# Reading a minibinder's interface with a DUF6968 protein, swap by swap

The target is a DUF6968 domain-containing protein: MPGSRFLSGSDAMIILTHRLRLQSPQGERAIEIAIHQPEPDDRCWTCAYSIGWPDRTRKSQAYGLDALQALVMALQKIGSEIYTSDHHRSGSLRAEGDERGYGFPVPQGLKDMVIGSDADLV

The starting minibinder has 80 residues: QRSLYELVRRFLVAFLSQLGVHGFSDEEIDELVRKILEAYREHEEDEDESPLDAVNFVLKFFIRQGVYFDFNLEAIRRRR

Predicted complex (target, then binder):
């Protein structure tokens, strides 16, 4: 049903996409991340995103006082989810190309989790 | 679990700070963490939910109240 108490859906336009690579027993797979246009909501802004994990697409959102803050919060929420995922912990997840980081920021208080060029984004 | 508690606490503190919300004592943070975990556990598990979603739901309430500009922490404390 519609919903998780903690989640809400969005059909806003995708404005950004990003790709990671995942090494699995079945071979290497692309992990597509999509970020949607921030939209106004009741007394806040929301920014939806998806992460295309192999088992199922993770869909969620972040919130902010305005559109820009909602976007920043979404990017940091994505980064936090990636760095706390089993895929990161096992060493199976990689950025597309030669970059060492995943390309997502995390909040300052979580910076001890980041690797490579992501450490420069905080 | 203790590890889940610590993860939720880290998320909560980090994202409150990111929103510019300050002034909660450690005890108040721990109370919020307990309420978050209580709500998270009472929900039937949804494959699409994570602890960060539960934290984010609390952040939504603070954003809707305008908390990081003129927030009155004493009013929130008394509602408990």
């Amino acid at each position: 049903m519609p919903g998780s108490r903690f989640l809400s859906g969005s059909d806003a336009m995708i404005i950004l996409t990003h790709r990671l690579r995942l090494q699995s027993p079945q071979g290497e797979r692309a992990i597509e991340i999509a970020i949607h246009q921030p939209e106004p909501d009741d007394r806040c802004w929301t920014c939806a995103y998806s992460i295309g994990w192999p088992d199922r697409t993770r869909k969620s959102q972040a919130y902010g006082l305005d559109a820009l803050q909602a976007l920043v919060m979404a990017l940091q929420k994505i980064g936090s989810e990636i760095y706390t995922s089993d895929h990161h912990r096992s060493g199976s997840l990689r950025a597309e190309g030669d970059e060492r980081g995943y390309g997502f920021p995390v909040p300052q208080g979580l910076k001890d989790m980041v690797i490579g060029s992501d450490a420069d984004l905080v | 679990q203790r590890s889940l508690y610590e993860l939720v606490r880290r998320f909560l503190v980090a994202f409150l700070s990111q929103l510019g919300v300050h002034g909660f004592s450690d005890e108040e943070i721990d109370e919020l963490v307990r309420k978050i975990l209580e709500a998270y556990r009472e929900h039937e598990e949804d494959e699409d939910e994570s602890p960060l979603d539960a934290v984010n739901f609390v952040l939504k309430f603070f954003i809707r109240q305008g908390v990081y500009f003129d927030f009155n922490l004493e009013a929130i404390r008394r509602r408990r």

The site centers on a target helix bearing Met73, Gln76 and Lys77. Around it lie the target's Pro107–Leu110 loop, strands carrying Cys44, Arg58 and Tyr63, and an N-terminal stretch with Phe6 and Leu7. The binder's first helix meets the central helix and the Pro107 loop, while its third helix and the preceding loop cover the strands and N-terminal stretch.

Nothing here is measured in a lab: every structure and effect is a computer prediction. Each variant is compared with the parent sequence, the best design so far. Swapped residues are always the binder's.

## 1. What happens with arginine in place of Lys60 and aspartate in place of Ile63?

The pair is predicted to destabilize the complex greatly. In the parent sequence, both third-helix residues rest against target Tyr63. Burying a charge there may be costly, but the variant has no reliable pose to confirm this.

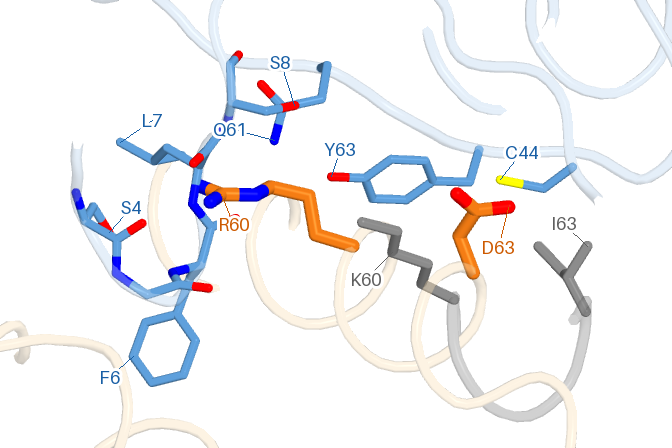
Asp63 and Arg60 overlaid on the earlier pose near target Phe6, Cys44 and Tyr63, with old side chains gray, new ones orange and target residues blue. In every panel, a dashed line is a polar contact in that particular model; only those that persist from model to model count as bonds in the text.

## 2. What about glutamate in place of Gln18 and tyrosine in place of Gln65?

This variant is predicted to stabilize the complex and becomes the parent sequence. On the first helix, Glu18 keeps the hydrogen bond to target Gln76, adds one to the target's Gln108 backbone and meets neighboring Pro107. Gln65 only grazes target Arg43, whereas Tyr65 lies against it and hydrogen-bonds to it. Carboxylates suit backbone NH groups and aromatic rings suit arginine, so either swap could help.

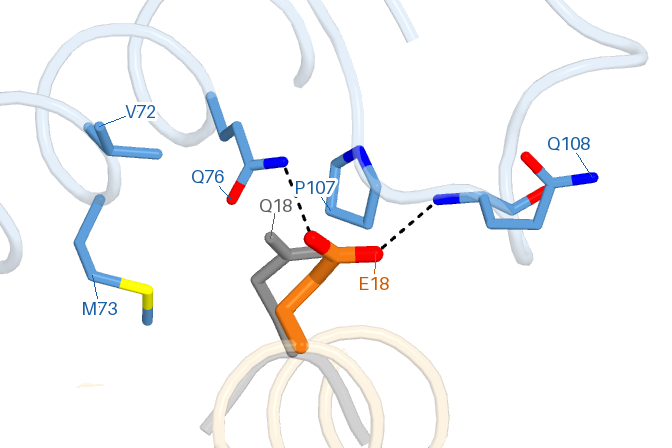
Glutamate in place of Gln18, beside target Gln76, Pro107 and Gln108.

## 3. How do serine in place of Gln1 and isoleucine in place of Glu49 fare?

They are predicted to stabilize the complex, and both carry forward. Position 1 makes no lasting contact either way. In the loop, Ile49 stays against target Phe6 and Leu7, greasy neighbors that probably suit it better than they suit glutamate. Binder Glu47 takes over the hydrogen bond to target Ser4.

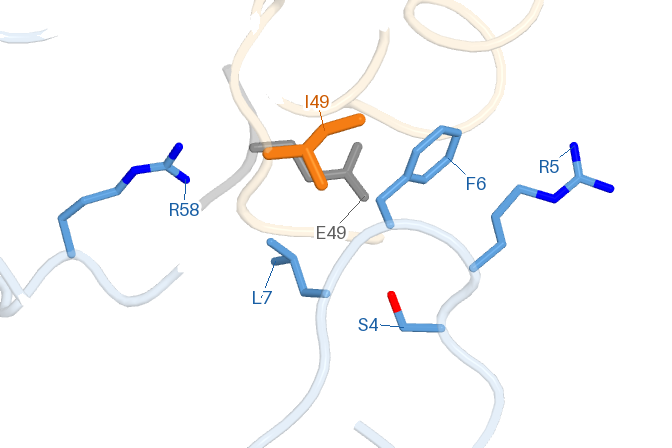
Isoleucine in place of Glu49, beside target Ser4, Phe6 and Leu7.

## 4. What comes of tyrosine in place of Phe15 and glutamate in place of Asn56?

These swaps are predicted to destabilize the complex. Tyr15 trades phenylalanine's packing against target Gln76, Lys77 and Ser80 for hydrogen bonds. Glu56 gains a salt bridge to target Lys77 and moves its backbone partner from target Gln61 to Tyr63. The new bonds may not repay the cost of stripping water from polar groups.

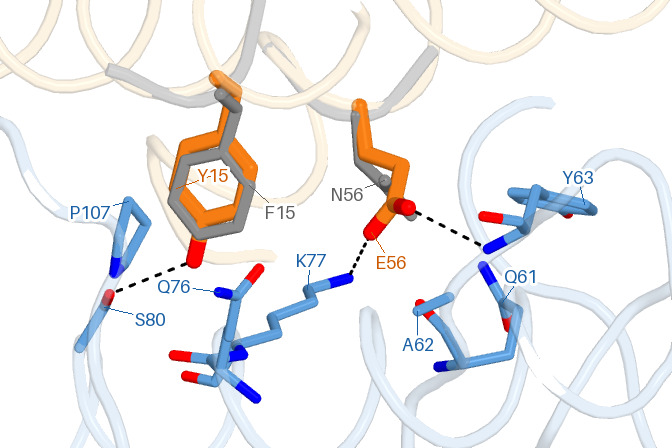
The Tyr15 and Glu56 swaps among target Tyr63, Gln76, Lys77 and Ser80.

## 5. What do lysine in place of Glu47 and asparagine in place of Lys60 do?

They are predicted to destabilize the complex severely, leaving no dependable pose. The original residues contact target Ser4 and Tyr63, respectively. Asparagine may be too short to lie along that ring, though the charge reversal could also matter.

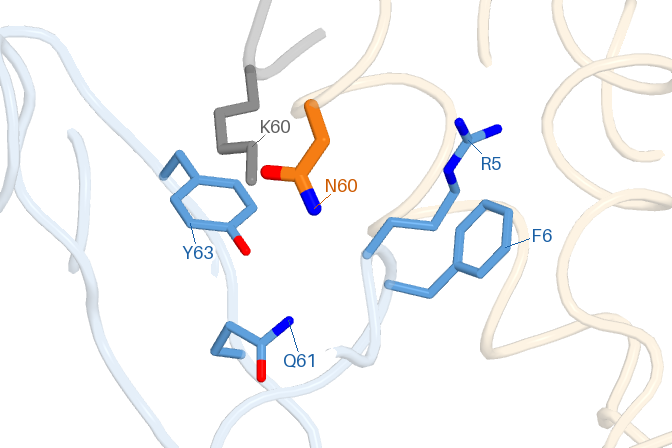
Asparagine in place of Lys60, overlaid on the earlier pose near target Gln61 and Tyr63.

## 6. What about arginine in place of both Glu18 and Glu47, with leucine in place of Ile63?

The trio is predicted to destabilize the complex greatly, and the binder's placement becomes uncertain. Arginine cannot accept hydrogen bonds as Glu18 does from the target's Gln108 backbone, and leucine's branching may fit target Tyr63, Gly64 and Leu65 differently. No single cause can be isolated.

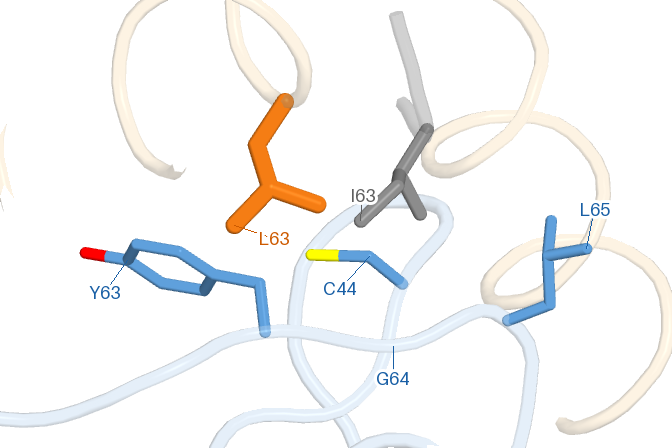
Leucine in place of Ile63, overlaid on the earlier pose near target Tyr63, Gly64 and Leu65.

## 7. How do lysine in place of Arg10 and alanine in place of Ser50 fare?

Though chemically modest, they are predicted to destabilize the complex sharply, with no trustworthy pose. On the first helix, Arg10 engages the target's Gly109 backbone, Leu110 and Asp112, a combination lysine may struggle to span. Alanine lacks the hydroxyl that Ser50 offers target Arg58.

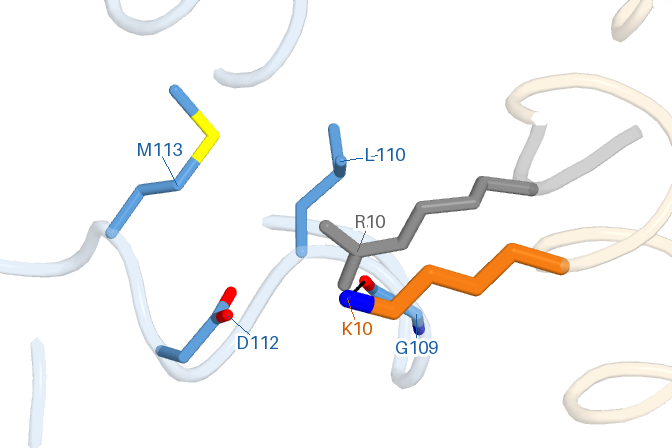
Lysine in place of Arg10, near target Gly109, Leu110 and Asp112.

## 8. What follows from phenylalanine in place of Arg10, methionine in place of Phe11 and glycine in place of Ser50?

This variant is predicted to destabilize the complex greatly. The binder shifts, and none of the new residues holds a lasting contact. The bonds from Arg10 and Ser50 vanish, as does Phe11's packing against target Thr84 and Leu110.

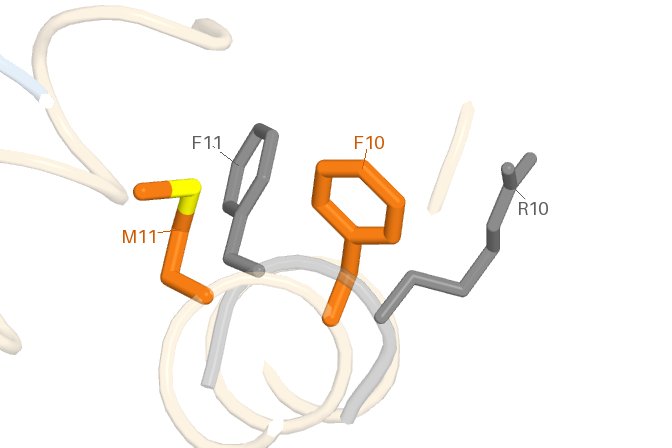
The Phe10 and Met11 swaps, with the old binder overlaid on the new pose and no target residue near enough to draw.

## 9. What about threonine in place of His43, glutamine in place of Glu47 and tryptophan in place of Tyr68?

Together they are predicted to destabilize the complex severely. In the parent sequence, His43 on the second helix touches target Phe6, Glu47 bonds to target Ser4, and Tyr68 has no regular partner. Without a reliable new pose, the contacts cannot explain the drop.

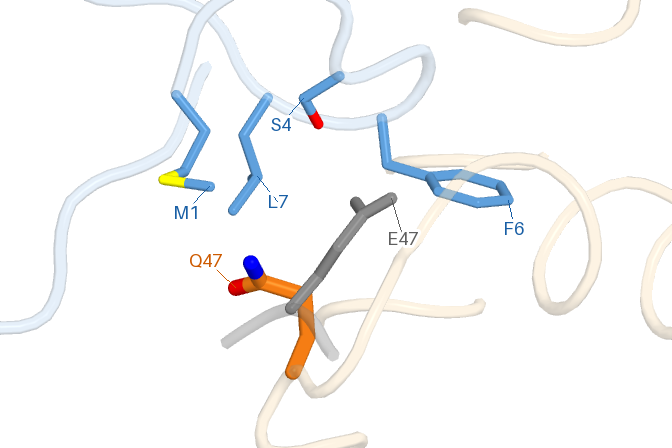
Glutamine in place of Glu47, overlaid on the earlier pose near target Ser4, Phe6 and Leu7.

## 10. What happens with phenylalanine in place of Arg10 and tyrosine in place of Phe15?

The pair is predicted to destabilize the complex greatly. Phe10 still touches target Gly109 and Leu110 but loses arginine's hydrogen bond and its salt bridge to target Asp112. Tyr15 again gives up packing along the central helix, suggesting that its hydroxyl fits poorly.

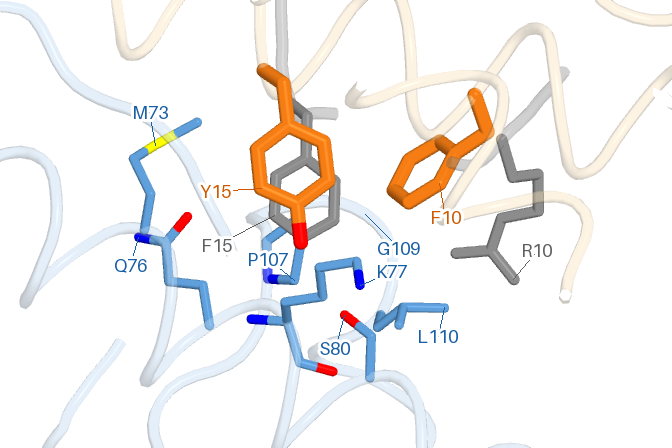
The Tyr15 and Phe10 swaps beside target Met73, Lys77, Gly109 and Leu110.

## 11. What do asparagine in place of Ser50, arginine in place of Lys60 and lysine in place of Arg64 do?

They are predicted to leave stability about unchanged, so the parent sequence stays. Asn50 keeps the bond to target Arg58 and adds one to target Glu81. Arg60 stays on target Tyr63 and picks up the salt bridge to target Asp41 that position 64 loses, so gains and losses may cancel. This tolerance of Arg60 casts suspicion on Asp63 in the first variant.

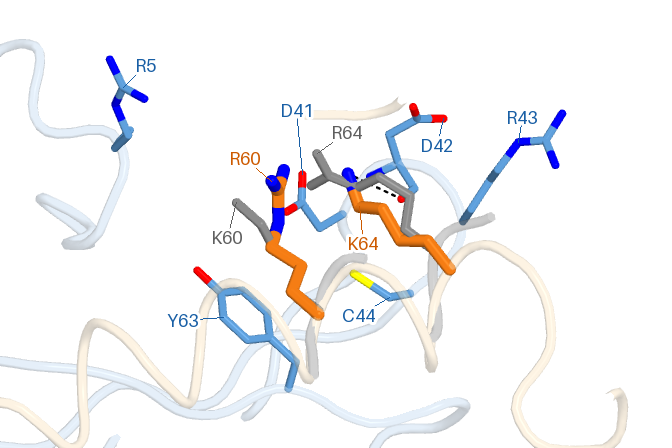
The Lys64 and Arg60 swaps near target Asp41, Arg43 and Tyr63.

## 12. How about proline in place of Glu47, threonine in place of Asn56 and lysine in place of Arg64?

This set is predicted to stabilize the complex and becomes the parent sequence. Pro47 exchanges the bond to target Ser4 for packing against target Arg56, and may stiffen the loop. Thr56 hydrogen-bonds to target Lys77 instead of the target's Gln61 backbone. Lys64 loses target Asp41 but touches target Cys44. The credit cannot be divided among them.

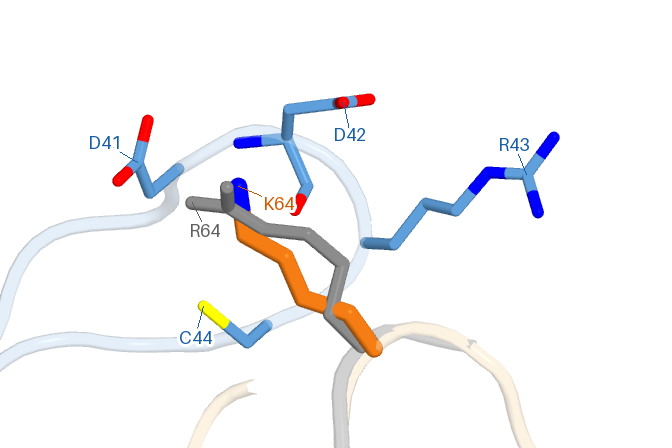
Lysine in place of Arg64, beside target Asp41, Asp42, Arg43 and Cys44.

## 13. What comes of leucine in place of both Asp46 and Lys60?

These swaps are predicted to destabilize the complex. Position 46, previously free, merely brushes target Leu7, while Leu60 keeps target Tyr63 and adds target Cys44. The cost may lie elsewhere, since binder Pro47, Asp53 and Thr56 each lose a packing partner.

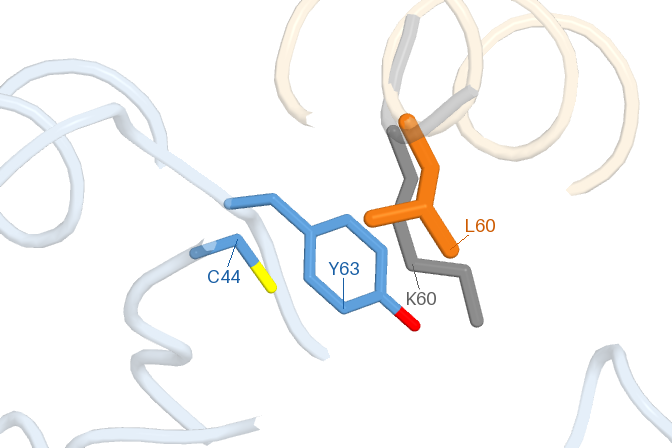
Leucine in place of Lys60, beside target Cys44 and Tyr63.

## 14. What about glutamate in place of Arg10, phenylalanine in place of Tyr40 and histidine in place of Lys64?

The variant is predicted to destabilize the complex. Glu10 touches target Met113 but loses arginine's partners, plausibly because target Asp112 now repels it. Position 40 still only grazes target Phe6, and His64 remains beside target Asp42, Arg43 and Cys44.

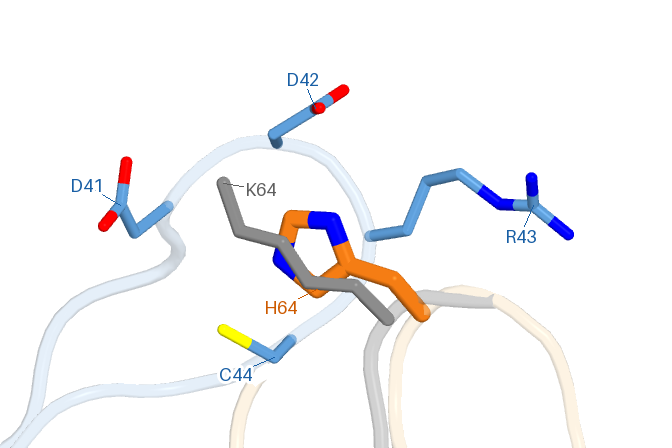
Histidine in place of Lys64, near target Asp42, Arg43 and Cys44.

## 15. How do tyrosine in place of Leu19 and tryptophan in place of Asp53 fare?

They are predicted to destabilize the complex greatly. On the third helix, Asp53 forms salt bridges with target Arg58 and Lys77 and hydrogen-bonds to target Ser60. Tryptophan only leans on target Phe6. That loss probably outweighs Tyr19's added contacts with the target's Gln69 and Tyr63 backbone.

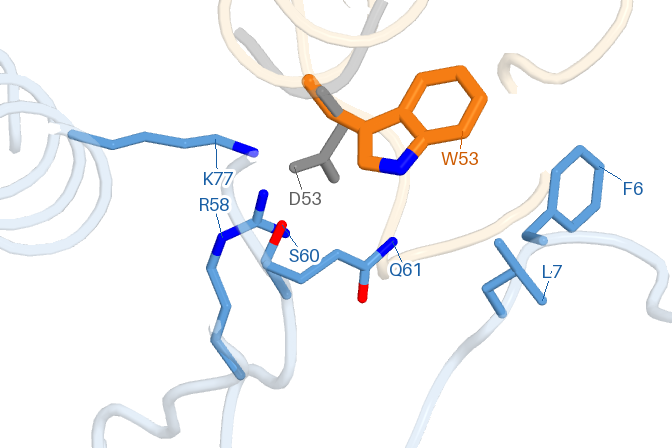
Tryptophan in place of Asp53, among target Phe6, Arg58, Ser60 and Lys77.

## 16. What follows from valine in place of Asp46, tyrosine in place of Ile63 and glycine in place of Lys64?

The combination is predicted to destabilize the complex severely. Position 46 still has no consistent partner. The new tyrosine loses isoleucine's contact with target Tyr63, and Gly64 gives up nearly all of lysine's hold on target Asp42 through Cys44. Glycine may also loosen the helix.

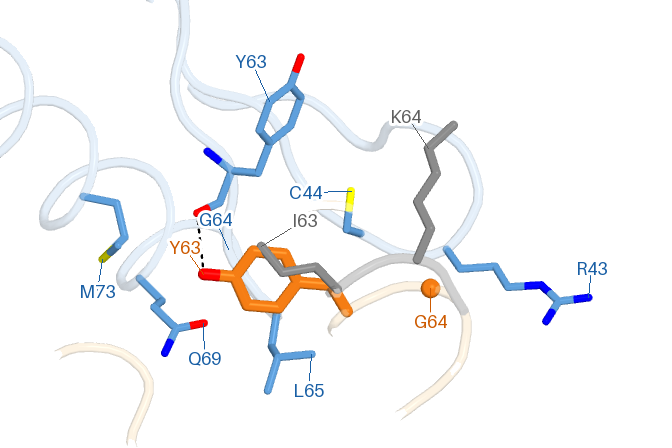
The binder's Tyr63 and Gly64 swaps near target Arg43, Cys44, Tyr63 and Leu65.

## 17. What happens with isoleucine in place of Phe11, glutamine in place of Phe15 and valine in place of Ile76?

These swaps are predicted to destabilize the complex. Ile11 keeps target Leu110 but loses target Thr84, and Gln15 retains only target Met73 from phenylalanine's broad footprint. Position 76 makes no lasting contact, so the missing rings are the likelier cause.

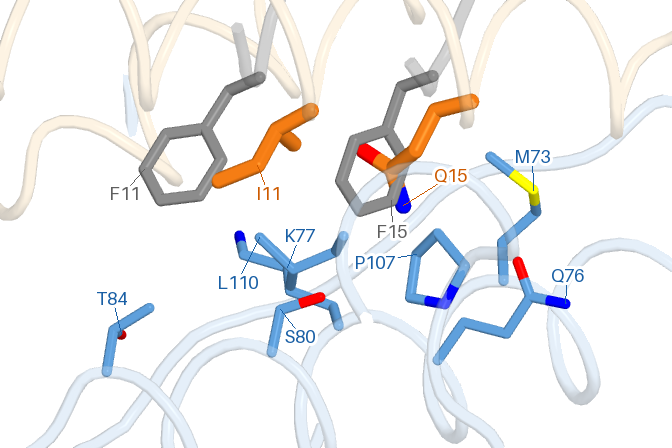
The Gln15 and Ile11 swaps near target Met73, Thr84, Pro107 and Leu110.

## What this target wants from a binder

The best design overall is variant 12: SRSLYELVRRFLVAFLSELGVHGFSDEEIDELVRKILEAYREHEEDPDISPLDAVTFVLKFFIKYGVYFDFNLEAIRRRR

It carries Ser1, Glu18, Pro47, Ile49, Thr56, Lys64 and Tyr65. Together these are predicted to stabilize the complex greatly relative to the start, with a confidently modelled interface.

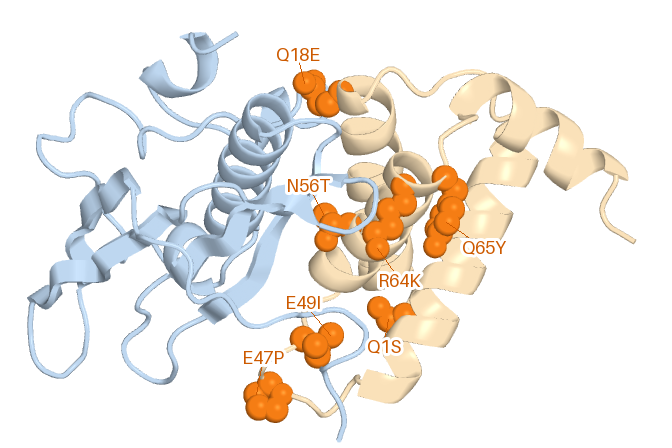
The final complex, with the target pale blue, the binder pale orange and side chains that differ from the start as orange spheres.

Because the swaps come in groups, preferences at single positions are inferences. On the binder's first helix, the predictions favor arginine at 10 facing target Asp112, phenylalanines at 11 and 15 for broad packing, and glutamate at 18 reaching the target's Gln108 backbone.

In the binder's loop and third helix, they favor hydrophobic Ile49 against target Phe6 and Leu7, a hydrogen-bonding residue at 50, and aspartate at 53 between target Arg58 and Lys77. Further along, they favor lysine or arginine at 60 and 64, isoleucine at 63 and tyrosine at 65. Pro47 and Thr56 do well alongside Lys64.

The predictions argue against replacing Arg10 or Ile63, adding polar groups at 15, putting bulk in place of the charge at 53, or trimming away the side chains at 50 and 64.